# Mutations in a 74-residue minibinder against a GGDEF-domain diguanylate cyclase

## The target surface and the starting design

The binder covers a face of the target built around one helix, where L15, L16, R19, L20, E23 and Y27 mix greasy and charged side chains. Beside it lie the strand residues V59, I60, L71 and P73, and the loop residues F5, V6, P8 and A57. D11 adds negative charge at one side; R3 and R4 add positive charge at another. The target is a diguanylate cyclase with a GGDEF domain, from Solirubrobacter, a family of enzymes that make the signaling molecule cyclic di-GMP. All structures and binding effects described here were computed, not measured in a laboratory.

Target sequence: MNRRFVLPGPDVGRLLLDRLIAEGVRYGRDFALVRISVPLGTADAIAPLLSACLRDADVIVRWEADELLALLPATDRPGAERAAERLRECVDVKIAVGAAHWVGDTAYDLLARAEPKH

The starting minibinder met this face mainly with helices 1 and 3. Its F58 reached into a greasy patch formed by target L16, L20, A57, V59, L71 and P73, while its F20 lay against target L15 and R19. Binder D16 and R30 formed salt bridges with target R19 and D11.

Starting binder sequence: MSEEEERERREAEIRDKREFLEQLREAMIREGFSEPQIGGPEGFFDPEDPEQSTRNLFAWLASIFSSSEPLAAQ

Predicted complex (target, then binder):
């Protein structure tokens, strides 16, 4: 029993988001993100549970103290909506999620469109 | 497209991905990840299938994040 789950933070998250945008611009490729608001102090416990409900290429990072960000490569709008629904059902704790599919947005605009909602 | 133009494009993409991996490695170290686990996956730099390359990178990162011992807060 020598494994440690280490939740990556906003520096890693921003680099991955900027990479997805750059590749979307370069290759015309879809991706999506989901912002996930979690109860105070629960992010580290919840993140591995949410990750288990996503695809093996999906990455969850800490975005704010009580907010996680899921980055979904190769994901269109219906896929983003399905991922948001799976995340709402994945854990028994109350979470709020907001999903957005990239349509040429800046990082700022994409994140704003993904404002968490119940 | 000429062979020289294709080679230059490929070399630029390799440079770009190498620079990205360095930035990623530095960010992961700042966030507490073990340095020996910050290598890149095979296929991350495949310019002939950039969509799969991105999925390979993200899958590799996800496996790194789950390879550590669970924290005591579990």
């Amino acid at each position: 029993m020598n494994r440690r789950f280490v939740l990556p933070g906003p520096d890693v998250g921003r680099l991955l988001l900027d990479r997805l945008i750059a590749e979307g611009v370069r290759y015309g490729r879809d991706f999506a993100l989901v912002r996930i608001s979690v109860p105070l102090g629960t992010a580290d416990a919840i993140a591995p549970l949410l990750s288990a409900c996503l695809r093996d290429a999906d990455v969850i990072v800490r975005w704010e103290a009580d907010e996680l960000l899921a980055l979904l490569p190769a994901t269109d709008r219906p896929g983003a909506e399905r991922a948001a629904e799976r995340l709402r059902e994945c854990v028994d704790v109350k979470i709020a999620v907001g999903a957005a599919h990239w349509v040429g947005d800046t990082a700022y605009d994409l994140l704003a469109r993904a404002e968490p909602k119940h | 497209m000429s062979e020289e133009e294709e080679r230059e494009r490929r070399e630029a993409e390799i440079r770009d991905k190498r620079e990205f991996l360095e930035q990623l490695r530095e960010a992961m170290i700042r966030e507490g990840f073990s340095e020996p686990q910050i290598g890149g996956p095979e296929g991350f730099f495949d310019p002939e299938d950039p969509e799969q390359s991105t999925r390979n990178l993200f899958a590799w990162l996800a496996s790194i994040f789950s390879s550590s011992e669970p924290l005591a807060a579990q």

At each step, mutations were made in the template, meaning the best-ranked design up to that point.

## Step 1: F20I and S67N

With F20I and S67N installed, the binder was predicted to be inferior, and the template stayed as it was. On helix 1, I20 still met target L15 and R19, as F20 had. In the loop after helix 3, residue 67 made only marginal contact with target R3 and R4 before and after. Isoleucine is smaller than phenylalanine and may have filled the site less well, though the two mutations were not separated.

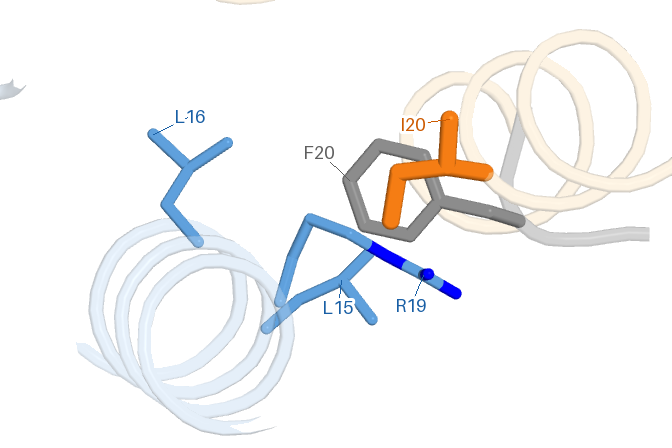
Close-up of F20I, with the old side chain in gray, the new one in orange, and target residues L15, L16 and R19 in blue. Throughout, dashed lines are the polar contacts of just the one model drawn; a bond that most other predictions lack is treated as absent in the text.

## Step 2: R30A and A59E

When introduced into the template, R30A and A59E were predicted to have about no effect on binding, and neither was carried forward. On helix 1, R30A removed the salt bridge to target D11. On helix 3, E59 reached target D56 as well as A57, which A59 had already touched. Either the salt bridge contributed little or the longer side chain offset its loss; the pair cannot say which.

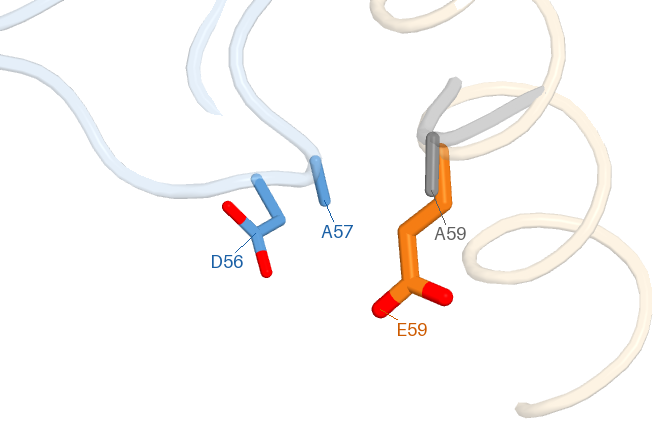
Close-up of A59E beside target residues D56 and A57.

## Step 3: F20A and L24Q

Within the template, the F20A and L24Q changes were predicted to decrease affinity by a large margin, so the template was kept. Both positions are on helix 1, where F20 had lain against target L15 and R19, and L24 against target V12. The model gave no reliable placement for the variant, so its new contacts cannot be read. The likely problem is lost greasy surface: alanine is much smaller than phenylalanine, and glutamine is polar where leucine was not.

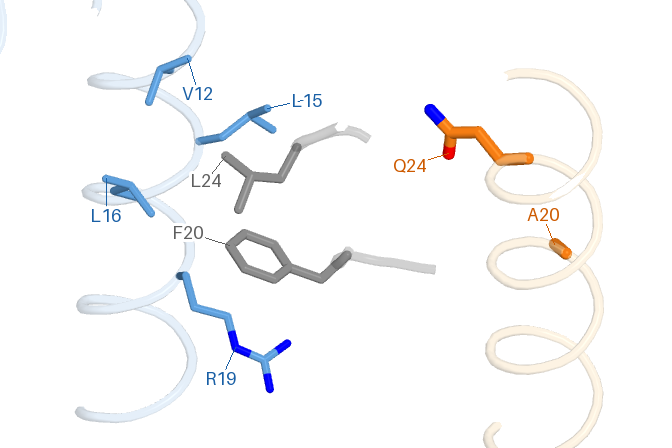
Close-up of F20A and L24Q, with the variant laid onto the earlier design's pose, near target residues V12, L15, L16 and R19.

## Step 4: Q23M and S68D

Curator note: with Q23M and S68D in place, the binder was predicted to bind the target about the same, and the template did not change. M23, on helix 1, kept the contact with target L15 that Q23 had made. In the loop before helix 4, S68 had rested against target R3 and R4, whereas D68 only grazed N2 and R3. Aspartate might be expected to attract those arginines, but no salt bridge appeared in the model.

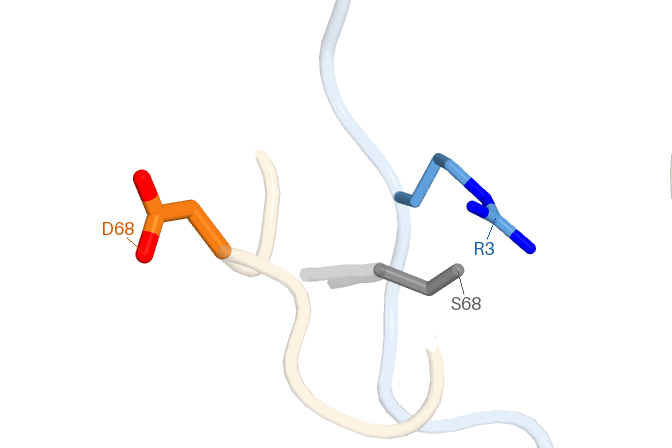
Close-up of S68D near target residue R3, with the old binder laid onto the new pose.

## Step 5: M28Y and F33V

The takeaway for M28Y and F33V: predicted binding deteriorated sharply, and the template was retained. M28, on helix 1, had made only slight contact with target V12. F33, in the loop that follows, had covered target V6 and P8. No trustworthy pose was obtained for the variant. Valine is much smaller than phenylalanine and probably covered less of that greasy spot, but the share due to M28Y is unknown.

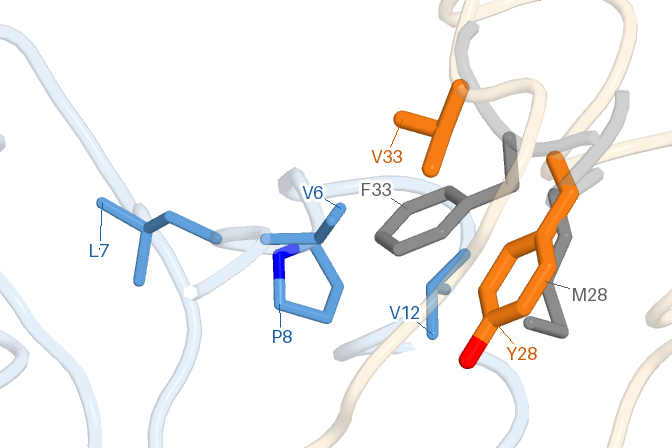
Close-up of M28Y and F33V near target residues V6, L7, P8 and V12.

## Step 6: D16S and P41V

With D16S and P41V installed, the binder was predicted to be superior, and this pair became the new template. On helix 1, D16 had formed a salt bridge with target R19; S16 formed a hydrogen bond to the same arginine. Position 41, on helix 2, had no steady contact with the target before or after. The contacts do not explain the gain, and the credit cannot be divided between the two mutations.

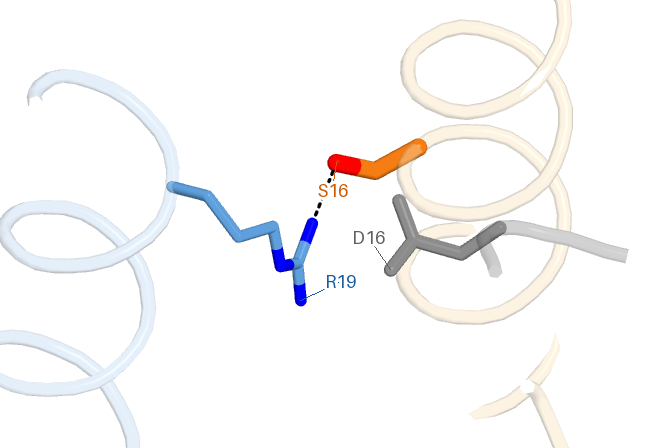
Close-up of D16S beside target residue R19.

## Step 7: R30Y and A62F

When introduced into the template, R30Y and A62F were predicted to impair binding severely, and they were dropped. On helix 1, Y30 lost the salt bridge to target D11 and only skimmed that residue. On helix 3, A62 had lightly touched target D56, D58 and V59, while F62 pressed against S51, R55 and D56. The bulky ring may have been hard to fit in this close, largely polar setting.

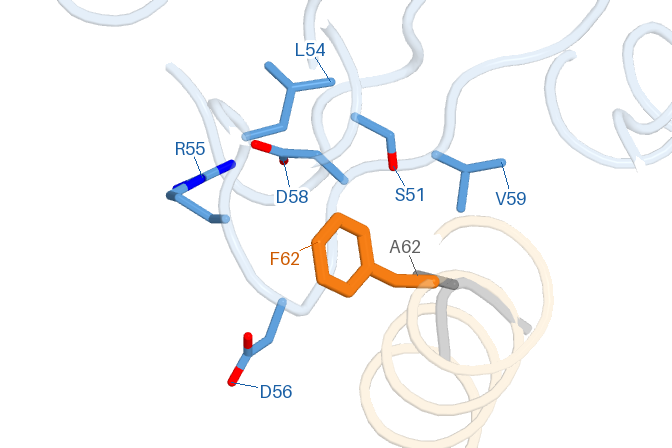
Close-up of A62F among target residues S51, L54, R55, D56, D58 and V59.

## Step 8: F20Y and S66R

Within the template, the F20Y and S66R changes were not predicted to alter affinity appreciably, and the template stood. On helix 1, Y20 gained a hydrogen bond to the backbone of target L15 but lost F20's contact with L16. At the end of helix 3, S66 had touched target F5; R66 instead hydrogen-bonded to S51 and to the backbone of S51, R55 and D56. The new polar contacts may have offset a cost elsewhere.

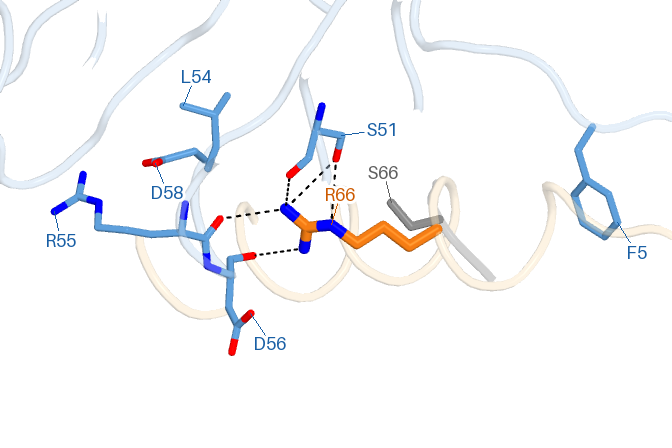
Close-up of S66R among target residues F5, S51, L54, R55, D56 and D58.

## Step 9: P50L

Curator note: with P50L in place, the binder was predicted to bind the target better, and L50 entered the template. Position 50 lies on helix 3. P50 had rested against target Y27, whereas L50 made only light contact with Y27 and E23. This was a single mutation, so the predicted gain belongs to it, but the direct contacts do not explain it.

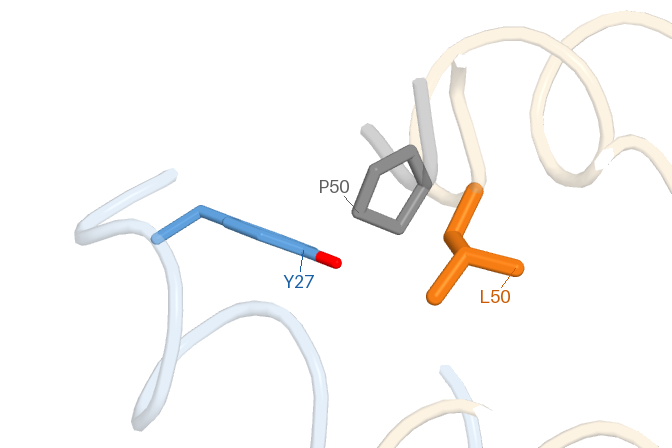
Close-up of P50L beside target residue Y27.

## Step 10: K17R and A62L

The takeaway for K17R and A62L: predicted binding deteriorated greatly, and neither was kept. On helix 1, R17 still lay against target R19, a like charge, and added a salt bridge to target E23. On helix 3, L62 touched target D56 as well as A57, the residue A62 had met. Meanwhile, binder F20 lost its contact with target L16, and binder A59 lost its contact with A57. The larger side chain at position 62 may have crowded the interface.

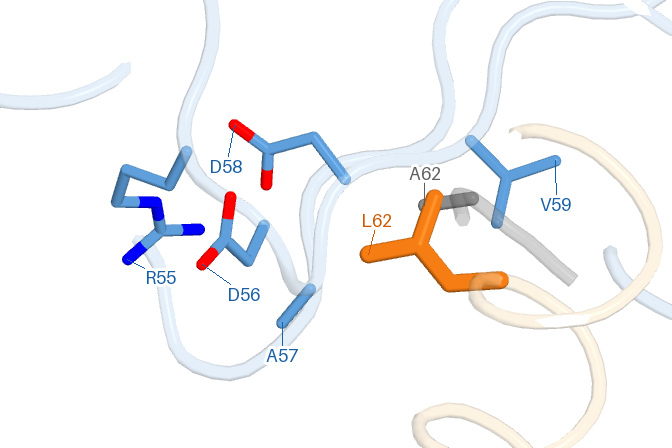
Close-up of A62L near target residues R55, D56, A57, D58 and V59.

## Step 11: A59Y and S66Y

With A59Y and S66Y installed, the binder was predicted to be far inferior, and the template was left alone. Both are on helix 3. Y59 met target D56 and A57, where A59 had met only A57. Y66 lay against target F5, S51 and I60 and hydrogen-bonded to the backbone of I60, while S66 had made only slight contact with R4 and F5. The variant gained contacts at both positions, so they do not explain the loss.

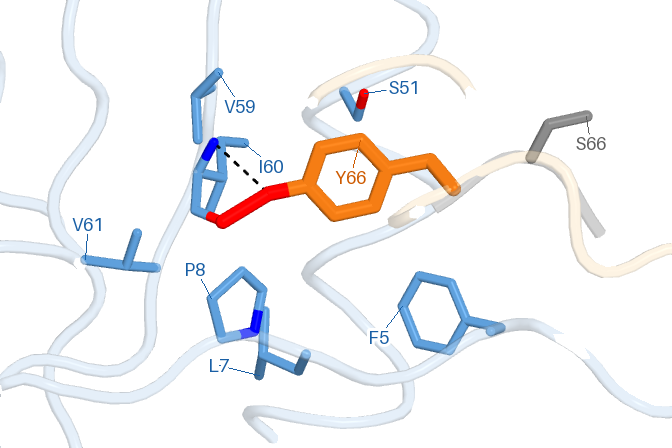
Close-up of S66Y among target residues F5, L7, P8, S51, V59, I60 and V61.

## Step 12: T54M

When introduced into the template, T54M was predicted to impair binding, and T54 was kept. On helix 3, T54 had both touched target E23 and hydrogen-bonded to it. M54 lay against target R19 instead. Methionine's side chain is nonpolar and could not replace that hydrogen bond, which probably accounts for at least part of the loss.

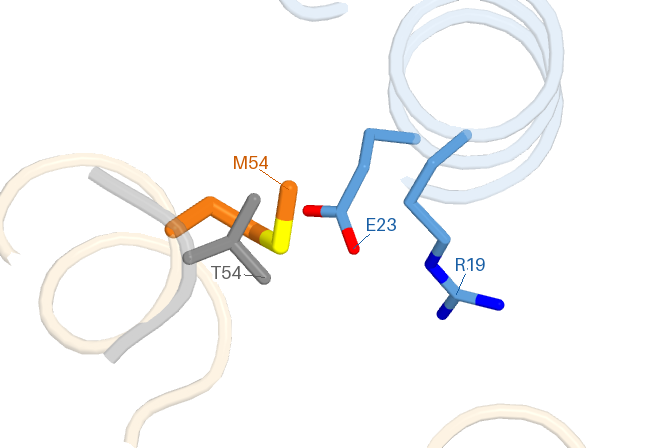
Close-up of T54M near target residues R19 and E23.

## Step 13: F65M and S66R

Within the template, the F65M and S66R changes were predicted to increase affinity, and both were carried forward. Near the end of helix 3, F65 had covered target P8 and V59; M65 moved to F5 and I60. S66 had only brushed R4 and F5, while R66 hydrogen-bonded to the side chain and backbone of target S51. The long, polar arginine probably helped by reaching S51, but the two contributions were not separated.

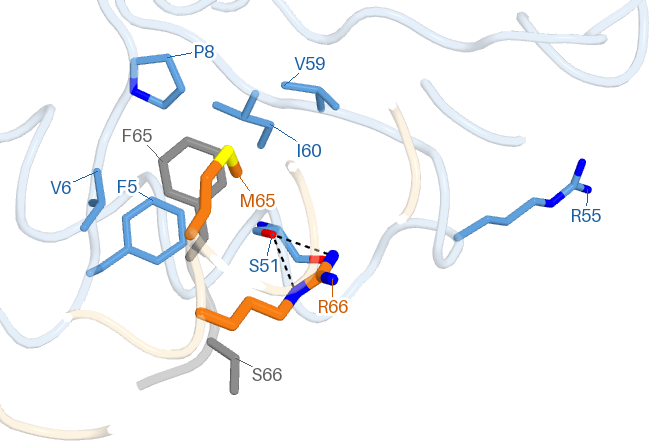
Close-up of F65M and S66R near target residues F5, V6, P8, S51, R55, V59 and I60.

## Step 14: F20Y

Curator note: with F20Y in place, the binder was predicted to bind the target far worse, and F20 stayed in the template. On helix 1, Y20 hydrogen-bonded to the backbone of target L15 but lost contact with L16. Nearby, binder S16 lost its hydrogen bonds to target R19. Tyrosine's added polar group probably suited this greasy site poorly. The mutation was tested alone here, so the predicted loss is its own.

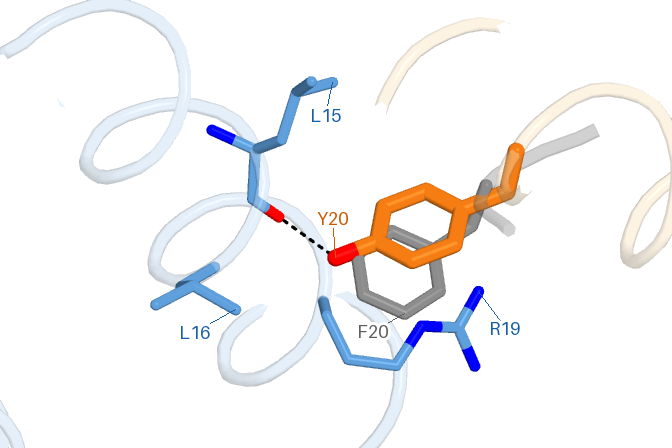
Close-up of F20Y, tested alone, beside target residues L15, L16 and R19.

## Step 15: F20Y and S68A

The takeaway for F20Y and S68A: predicted binding deteriorated greatly, and the template was unchanged. Y20 again traded contact with target L16 for a hydrogen bond to the backbone of L15, and S16 again lost its bonds to R19. In the loop, S68 had rested against target F5, while A68 only grazed R3 and R4. F20Y alone had a similarly large predicted cost, so it may account for most of this one.

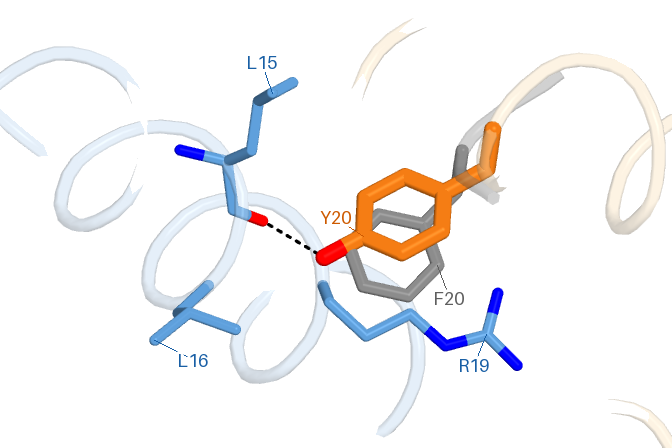
Close-up of F20Y, tested with S68A, beside target residues L15, L16 and R19.

## Step 16: F58W and S68A

With F58W and S68A installed, the binder was predicted to be far inferior, and F58 and S68 were retained. On helix 3, W58 kept F58's contacts with target L16, L20, A57, V59 and P73 but lost L71. A68 still met target F5. Tryptophan is larger than phenylalanine and may have fitted the greasy patch less well, though S68A was not tested apart.

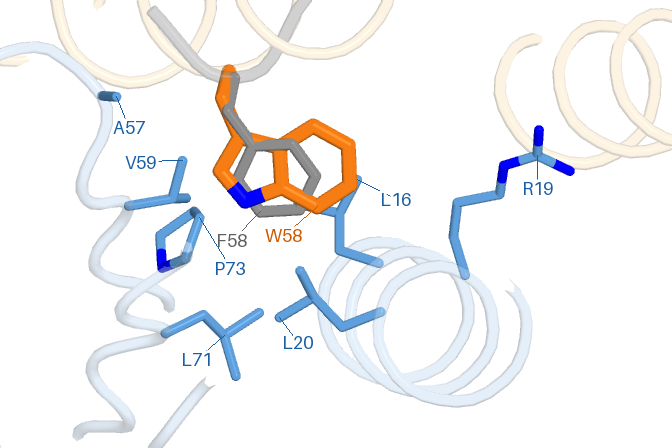
Close-up of F58W among target residues L16, R19, L20, A57, V59, L71 and P73.

## Step 17: K17A and A27L

When introduced into the template, K17A and A27L were predicted to have about no effect on binding, so the template was not replaced. Both are on helix 1. A17 kept a slight contact with target R19 but not with E23. L27 added target L15 to A27's contacts with D11 and V12. Elsewhere, binder S16 lost its hydrogen bonds to target R19. The gains and losses may have roughly balanced.

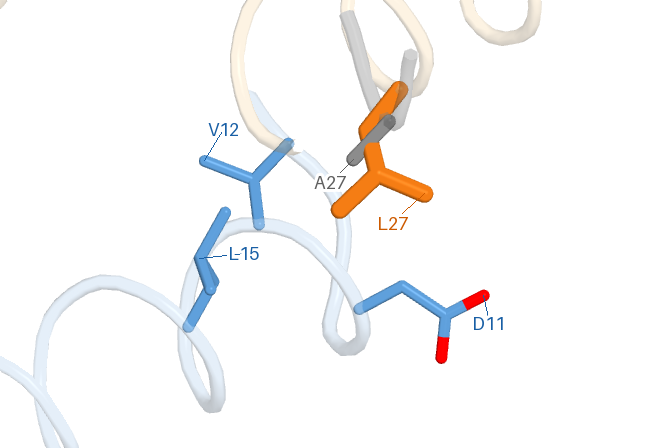
Close-up of A27L beside target residues D11, V12 and L15.

## The best design

The best design carried D16S, P41V, P50L, F65M and S66R, and was predicted to bind far better than the starting binder.

Best binder sequence: MSEEEERERREAEIRSKREFLEQLREAMIREGFSEPQIGGVEGFFDPEDLEQSTRNLFAWLASIMRSSEPLAAQ

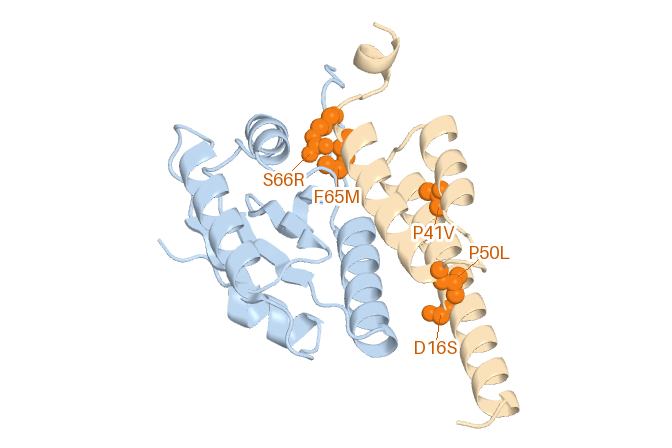
The whole complex of the best design, with the target in pale blue, the binder in pale orange, and the side chains that differ from the start shown as orange spheres.

## What this target wants from a binder

The predictions favor a greasy core with polar contacts around it. Binder F58 should stay phenylalanine against target L16, L20, A57, V59, L71 and P73; tryptophan appeared only in a much weaker pair. F20 should also stay: tyrosine alone was costly, and isoleucine and alanine both appeared in weaker pairs. L24 and F33 probably need to remain greasy, although their replacements were never tested alone.

Around that core, T54 is favored for its hydrogen bond to target E23, and S16 for pairing with R19, although its gain came together with P41V. M65 and R66 are favored as a pair, with arginine reaching S51. Leucine is favored over proline at position 50, for reasons the contacts do not show. R30's salt bridge to D11 is reasonable to keep but was not shown to be essential.

Bulk at position 62 is best avoided, since phenylalanine and leucine both appeared in much weaker pairs. Tyrosine at positions 59 and 66 together also fared badly, even with added contacts. More contact alone was therefore a poor guide: the predictions favor side chains whose size and polarity suit their immediate surroundings.